Client: The target is the MIP18 family-like domain-containing protein from Devosiaceae, and the binder is a minibinder of 91 residues.
Target sequence: MTGQQRNAVAEAIRVALRAVIDPELGHNIIDLGMVYAIEVGPDGAAEVVMTTTARFCPASGFLQQAVEERVLGLDGVRAVRVTLSYDPPWTPERMAPEIAARF
Starting binder sequence: GFEEIVDALEEAARRGDLSPELLAIIAFRLVLEAGVEDLERAIRLARRVLGRVVSEETLEEAMRFIEENREYFEHQARLYKRIREYRRRLQ
Every structure and every gain, loss or tie discussed here is a computed estimate, not a measurement. The starting design is the first template. What does the mutant Leu22Phe/Arg29His/His75Asn do, with two edits on binder helix 2 and one on helix 5?

Consultant: It is predicted to bind more weakly than the template. Phe22 still touches the target's Pro23 and Phe62 and adds Ala59. Arg29 does more in the template: its side chain hydrogen-bonds to the backbone of target Pro23 and lies along Glu24, Leu25 and Gly26. His29 keeps only Glu24, probably because it is shorter. Asn75 loses His75's contact with target Ala54. The template stays.

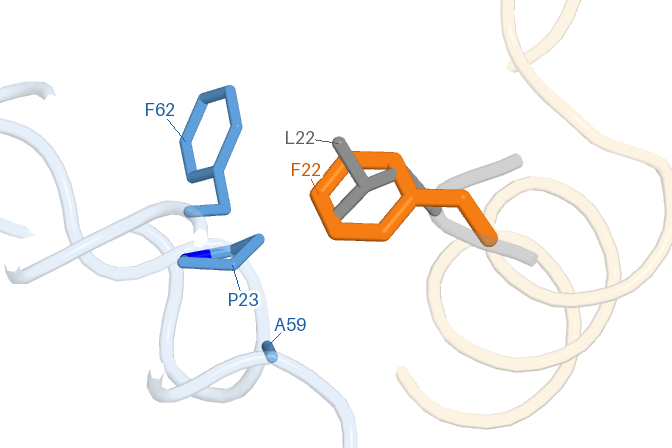
Close-up of Leu22Phe, with the old side chain gray, the new one orange, and the target's Pro23, Ala59 and Phe62 blue. Each close-up shows one of several predicted models, with close polar atoms joined by dashes; the text counts only contacts that most of the models share.

Client: Take the same two helix 2 positions with different residues, plus one on helix 5: Leu22Ala/Arg29Gln/Tyr80Phe.

Consultant: This mutant is computed to be strongly unfavorable. Ala22 no longer reaches target Pro23 or Phe62, and Gln29 loses the bond to the Pro23 backbone. Tyr80 hydrogen-bonds through its side chain to the backbone of target Glu24. Phe80 still covers the target's Leu25 and Phe103 but has no hydroxyl, which likely explains why that bond disappears. The three losses come together, so their shares are unknown. The template is unchanged.

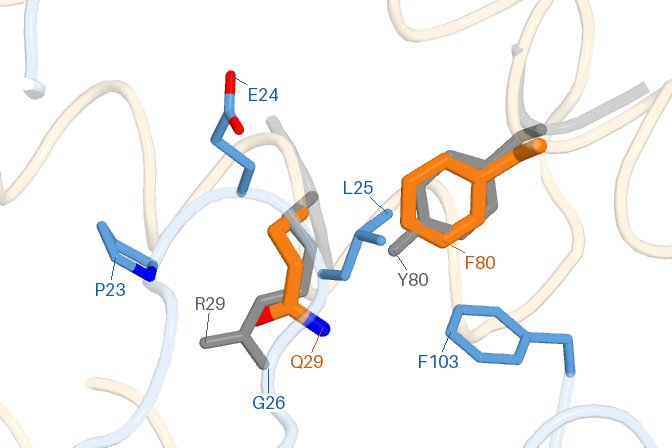
Close-up of Arg29Gln and Tyr80Phe with the target's Pro23, Glu24, Leu25, Gly26 and Phe103.

Client: Leu22Met/Ile25Leu on helix 2, joined with Ile83Trp/Arg87Phe on helix 5?

Consultant: The mutant is predicted to bind far more weakly. In the template, Ile25 sits against target Pro23, Glu24 and Pro58, Ile83 against Leu25, Pro92, Met95 and Phe103, and Arg87 against Ala100, Ala101 and Phe103, with a side-chain hydrogen bond to the Phe103 backbone. The prediction cannot place the mutant reliably, so there are no new contacts to read and no single edit to blame. The template holds.

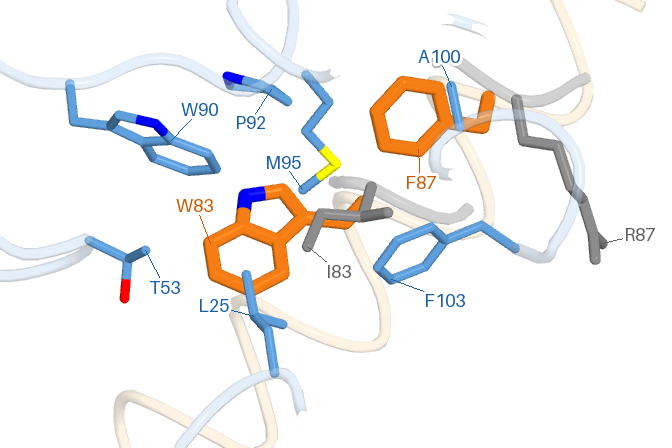
Close-up of Ile83Trp and Arg87Phe with the target's Leu25, Thr53, Trp90, Pro92, Met95, Ala100 and Phe103.

Client: Now three edits along helix 5: His75Arg/Tyr80Trp/Ile83Leu.

Consultant: It is predicted to bind more tightly than the template. Trp80 keeps everything Tyr80 had: the bond to the Glu24 backbone and the contacts with target Leu25 and Phe103. A tryptophan side chain is aromatic and can still hydrogen-bond, which fits. Leu83 trades target Met95 for Trp90, while Arg75 only grazes Arg55 and Phe56. Which edit matters most is not isolated. All three carry forward, so the template now has Arg75, Trp80 and Leu83.

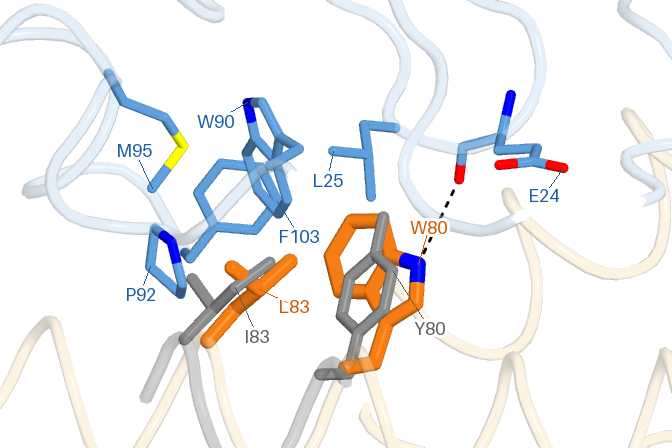
Close-up of Ile83Leu and Tyr80Trp with the target's Glu24, Leu25, Trp90, Pro92, Met95 and Phe103.

Client: On that template, what about Gln76Ala/Tyr86Asn/Arg87Lys, all on helix 5?

Consultant: The edits are computed to be neutral overall. Ala76 still touches target Glu24. Lys87 keeps Arg87's contacts with Ala101 and Phe103 and its bond to the Phe103 backbone, plausibly because it is also long and positively charged. Asn86, however, gives up Tyr86's contacts with target Pro92, Glu93, Met95 and Ala100. Small gains elsewhere may offset that. With no improvement, the template stays.

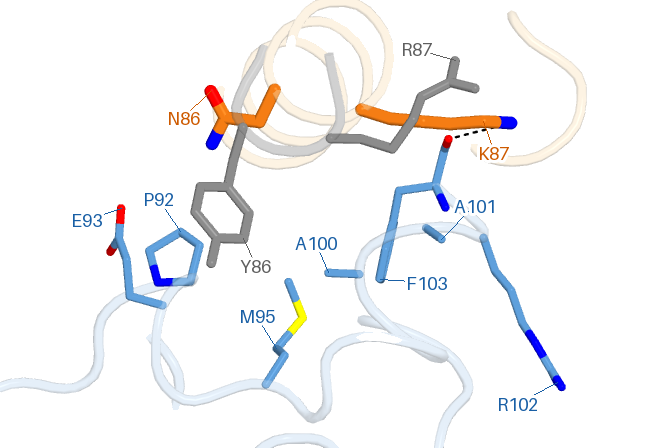
Close-up of Arg87Lys and Tyr86Asn with the target's Pro92, Glu93, Met95, Ala100, Ala101, Arg102 and Phe103.

Client: And Ile26Val on helix 2 with Arg75Lys/Leu83Phe/Tyr86Lys on helix 5?

Consultant: This one is predicted to bind far more weakly. Val26 still meets target Pro23, and Phe83 keeps Leu25, Pro92 and Phe103 but loses Trp90. Lys86 just brushes Glu93, though Asn86 lost as much in a neutral mutant, so that alone is a poor explanation. A likelier contributor is the unedited Trp80, which loses its bond to the Glu24 backbone. The template is kept.

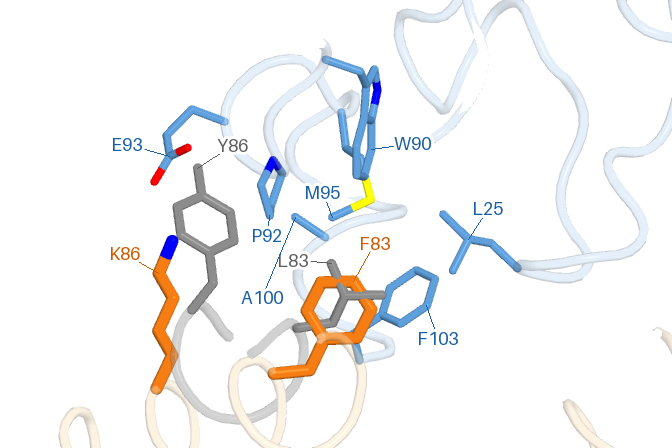
Close-up of Leu83Phe and Tyr86Lys with the target's Leu25, Trp90, Pro92, Glu93, Met95, Ala100 and Phe103.

Client: How does Arg29Leu on helix 2 fare with Tyr86Trp/Arg87Phe on helix 5?

Consultant: It is computed to be highly unfavorable. Leu29 touches only target Leu25; being apolar, it cannot replace Arg29's hydrogen bond to the Pro23 backbone, which probably hurts. Trp86 retains Pro92 and Glu93 but not Met95 or Ala100. Phe87 meets Ala100 and Phe103 without Arg87's backbone bond. The neighboring Ile26 also leaves Pro23. The template does not change.

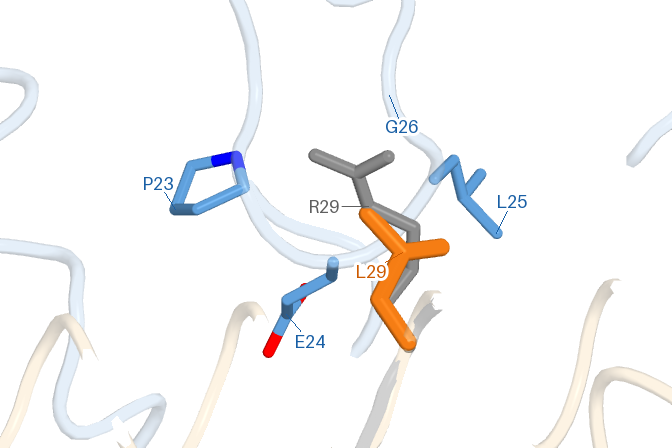
Close-up of Arg29Leu with the target's Pro23, Glu24, Leu25 and Gly26.

Client: Leu22Trp on helix 2, with Tyr86Arg/Arg89Asn/Leu90Met toward the end of helix 5?

Consultant: The mutant is predicted to bind more weakly. Trp22 holds target Pro23 and Phe62 and adds Ala59, and Met90 stays on Ala100 as Leu90 did. Arg86 forms a salt bridge with target Glu93, but Asn89, being uncharged, ends the one Arg89 made with the same residue. One charge pair replaces another, so little gain would be expected there. The contacts do not fully explain the drop. The template remains.

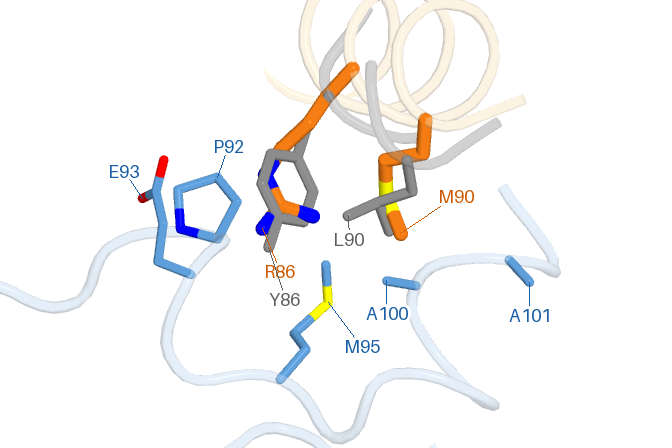
Close-up of Tyr86Arg and Leu90Met with the target's Pro92, Glu93, Met95, Ala100 and Ala101.

Client: Then Ile26Arg on helix 2 with Leu83Phe/Tyr86Pro/Arg87Phe on helix 5.

Consultant: Binding is predicted to be far weaker. There is no dependable placement for the mutant, so its contacts cannot be compared with the template's, where Ile26 rests on target Pro23 and Tyr86 on Pro92, Glu93, Met95 and Ala100. Proline tends to disrupt helices, so Pro86 is a plausible contributor, though three other edits came with it. The template stands.

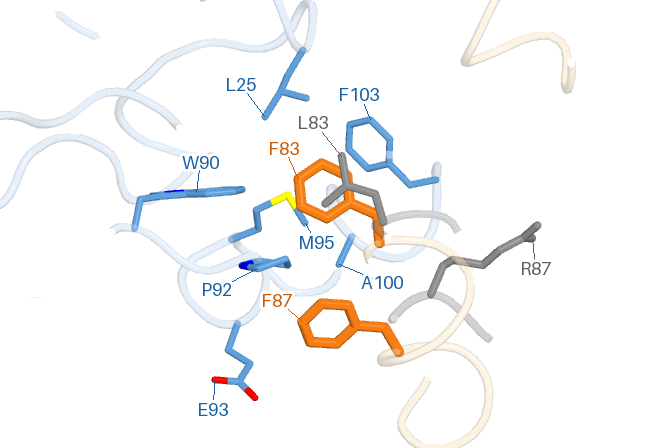
Close-up of Leu83Phe and Arg87Phe with the target's Leu25, Trp90, Pro92, Glu93, Met95, Ala100 and Phe103.

Client: Ile25Phe on helix 2 and Tyr86Trp/Arg87Ile on helix 5?

Consultant: These edits are computed to be strongly unfavorable together. Phe25 keeps target Pro58 and gains Ala59 but leaves Pro23 and Glu24, and Ile26 beside it loses Pro23 as well. The larger side chain may not suit that spot. Trp86 keeps Tyr86's contacts except Ala100, while Ile87 is left with Phe103 alone. The template carries on unchanged.

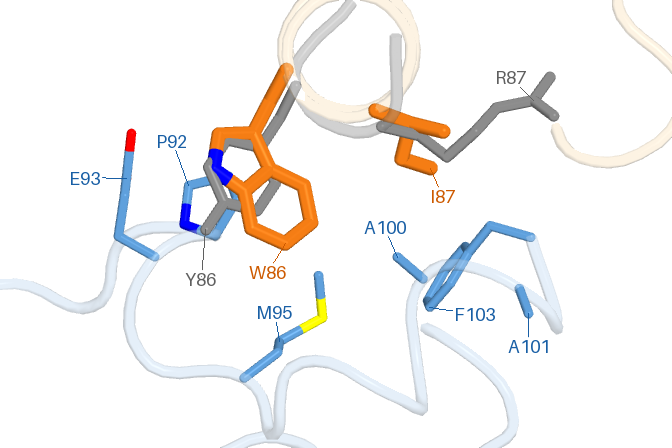
Close-up of Tyr86Trp and Arg87Ile with the target's Pro92, Glu93, Met95, Ala100, Ala101 and Phe103.

Client: What of Leu22Trp/Ile25Lys on helix 2 with Arg82Leu/Arg87Leu on helix 5?

Consultant: It is predicted to bind much more weakly. Again the model gives no trustworthy position, so the new contacts are unknown. In the template, Ile25 lies against target Pro23, Glu24 and Pro58, and Lys25 would bring a charge up against the two prolines, a possible reason. Arg82 merely skims Pro92 in the template, so less seems at stake there. No edit is adopted.

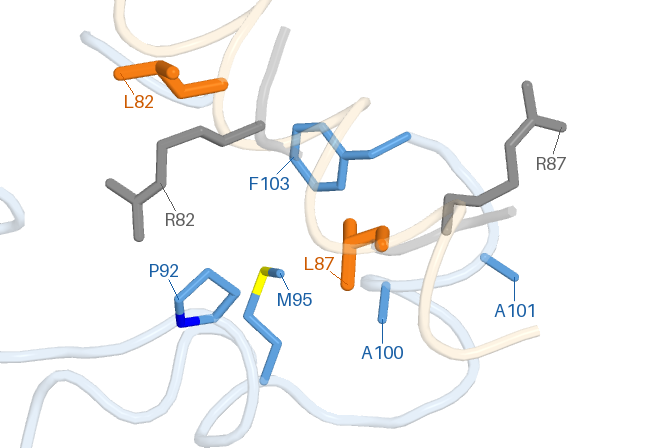
Close-up of Arg87Leu and Arg82Leu with the target's Pro92, Met95, Ala100, Ala101 and Phe103.

Client: Trp80Glu/Arg87Val/Leu90Glu, all on helix 5?

Consultant: The result is computed to be very unfavorable. Glu80 loses the bond to the Glu24 backbone and the contact with target Leu25, and scarcely meets Phe103. A negative charge near the target's own Glu24 is probably unwelcome. Val87 touches Ala100 and Phe103, and Glu90 drops Leu90's contact with Ala100. The template is retained.

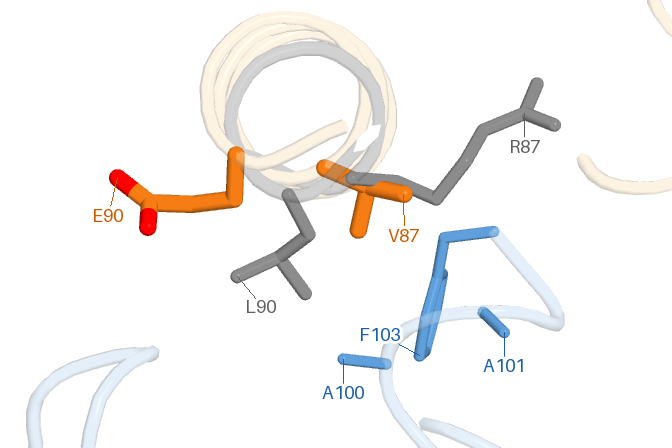
Close-up of Arg87Val and Leu90Glu with the target's Ala100, Ala101 and Phe103.

Client: Arg29Leu on helix 2 again, this time with Arg75Met/Leu83Trp on helix 5?

Consultant: This mutant is predicted to bind far more weakly. Its pose is too uncertain to read contacts from. What the template stands to lose is clearer: Arg29's bond to the Pro23 backbone, which leucine has no polar group to make, and Leu83's contacts with target Leu25, Trp90, Pro92 and Phe103. The edits cannot be separated. The template is still the same.

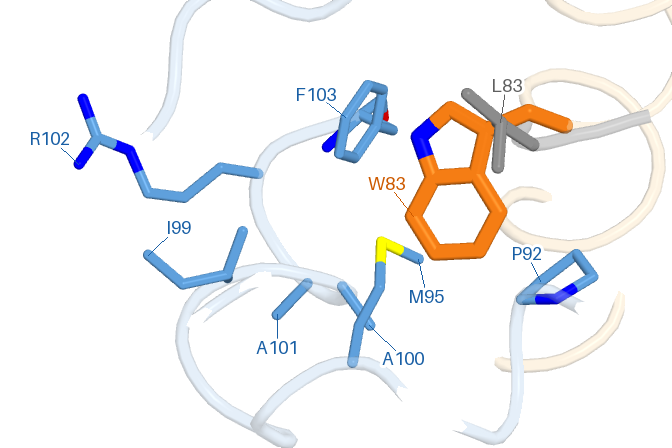
Close-up of Leu83Trp, with the variant laid onto the earlier design's pose, and the target's Pro92, Met95, Ile99, Ala100, Ala101, Arg102 and Phe103.

Client: Phe65Tyr on helix 4, together with Tyr86Arg/Leu90Phe on helix 5?

Consultant: It is predicted to bind more weakly. Tyr65 stays on target Pro58, just as Phe65 did. Arg86 pairs its charge with Glu93 and keeps Pro92, but loses Met95 and Ala100. Phe90 no longer touches Ala100. Perhaps the salt bridge does not repay the lost apolar contact, but the contacts alone leave this open. The template stays in place.

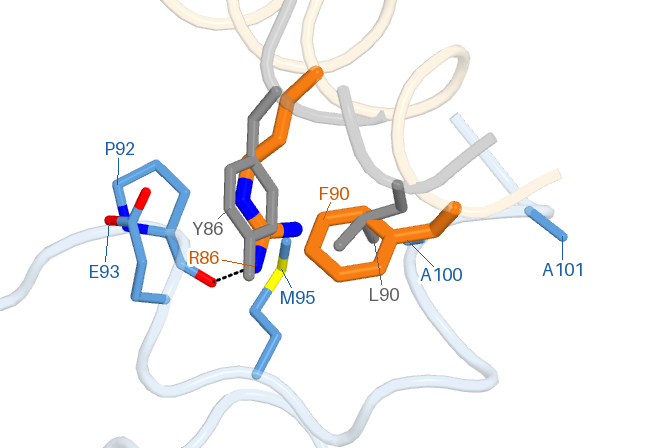
Close-up of Tyr86Arg and Leu90Phe with the target's Pro92, Glu93, Met95, Ala100 and Ala101.

Client: Leu22Ile on helix 2 with Gln76Leu/Arg82Tyr/Arg87Ala on helix 5?

Consultant: The mutant is predicted to bind more tightly. Ile22 swaps target Pro23 for Ala59 and keeps Phe62, which Leu18 now touches too. Leu76 stays on Glu24. Tyr82 rests firmly on Pro92, where Arg82 only grazed it; an aromatic side chain suits a proline. Ala87 keeps Ala101 and Phe103 despite losing Arg87's backbone bond. The edits are not separated, and all four join the template.

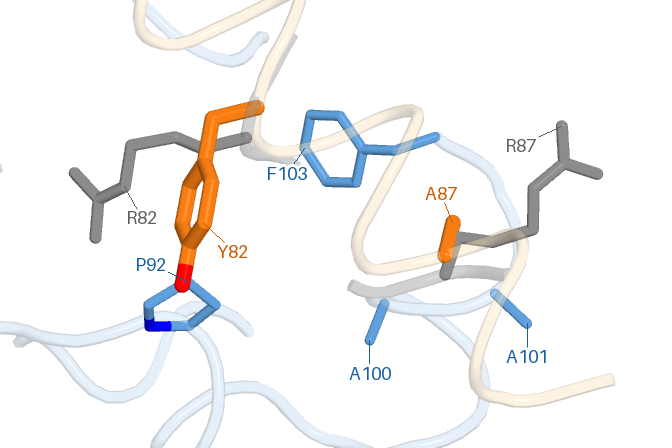
Close-up of Arg87Ala and Arg82Tyr with the target's Pro92, Ala100, Ala101 and Phe103.

Client: With those in place, Ile22Trp/Arg29Tyr on helix 2 and Tyr72Gln/Tyr86Trp on helix 5?

Consultant: It is computed to be strongly unfavorable. Tyr29 covers target Pro23, Glu24, Leu25 and Gly26 but lacks Arg29's bond to the Pro23 backbone. Gln72 keeps Pro58 and loses Tyr72's hydrogen bond to Glu24. Trp22 and Trp86 find contacts, and Arg75 gains a salt bridge with Glu24. Contact area seemingly does not make up for the lost hydrogen bonds. The template is unaltered.

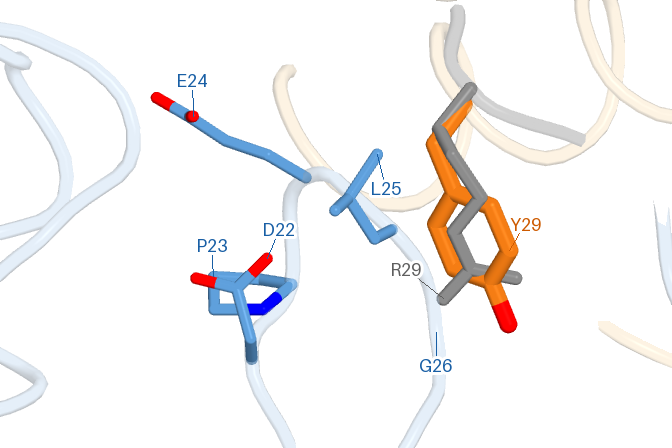
Close-up of Arg29Tyr with the target's Asp22, Pro23, Glu24, Leu25 and Gly26.

Client: Ile22Val/Arg29Phe on helix 2 with Arg84Glu/Ala87Ile on helix 5?

Consultant: Binding is predicted to be far weaker. Val22 touches target Pro23 and Phe62, and Phe29 covers Glu24, Leu25 and Gly26, again without the Pro23 backbone bond, which an apolar ring cannot supply. Trp80 also loses its bond to the Glu24 backbone. Ile87 meets Ala100 and Phe103, and Glu84 loses a marginal touch on Phe103. None of these edits is kept.

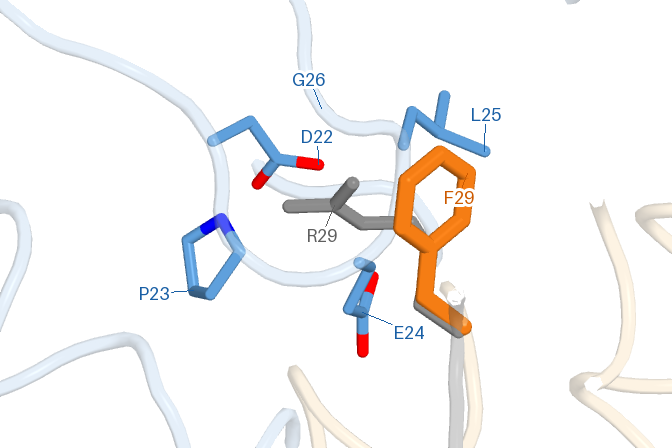
Close-up of Arg29Phe with the target's Asp22, Pro23, Glu24, Leu25 and Gly26.

Client: So which design is the overall best?

Consultant: The template carrying Leu22Ile/His75Arg/Gln76Leu/Tyr80Trp/Arg82Tyr/Ile83Leu/Arg87Ala. It is predicted to bind far more tightly than the starting design, with a confidently modelled interface.
Final binder sequence: GFEEIVDALEEAARRGDLSPEILAIIAFRLVLEAGVEDLERAIRLARRVLGRVVSEETLEEAMRFIEENREYFERLARLWKYLREYARRLQ

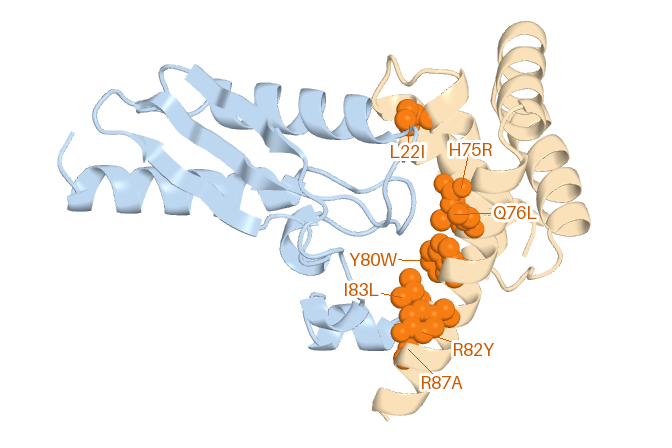
The whole final complex, with the target pale blue, the binder pale orange, and the side chains that differ from the start as orange spheres.

Client: What does this target want from a binder?

Consultant: The predictions favor two helices gripping the target's loop from Pro23 to Gly26, with helix 5 continuing along Pro92 to Phe103. On helix 2, position 29 looks best as arginine: all six mutants that replace it lose, and wherever contacts can be read, the Pro23 backbone bond is gone. Positions 22, 25 and 26 favor mid-sized apolar side chains, with isoleucine at all three in the best design. At 22, alanine, valine, methionine and the aromatics appear only in losing mutants.

On helix 5, position 80 wants an aromatic side chain that can also hydrogen-bond to the Glu24 backbone. Tryptophan does this, and every mutant seen to lose that bond is predicted to be far weaker. Tyr72, bonded to Glu24, is best left alone. Leucine suits 83, where phenylalanine and tryptophan appear only in losing mutants, and tyrosine suits 82, against Pro92. Position 87 accepts alanine or a long basic residue, while bulkier apolar ones appear only in losing sets. Tyr86 is safest kept, though asparagine was tolerated once. Leucine at 90 is the safe choice beside Ala100.

Avoid a negative charge at 80, proline within helix 5, and trading the hydrogen bonds at 29 or 80 for mere bulk. Since edits always came in groups, the lessons for single positions remain tentative, and only experiment can show whether any of these designs binds.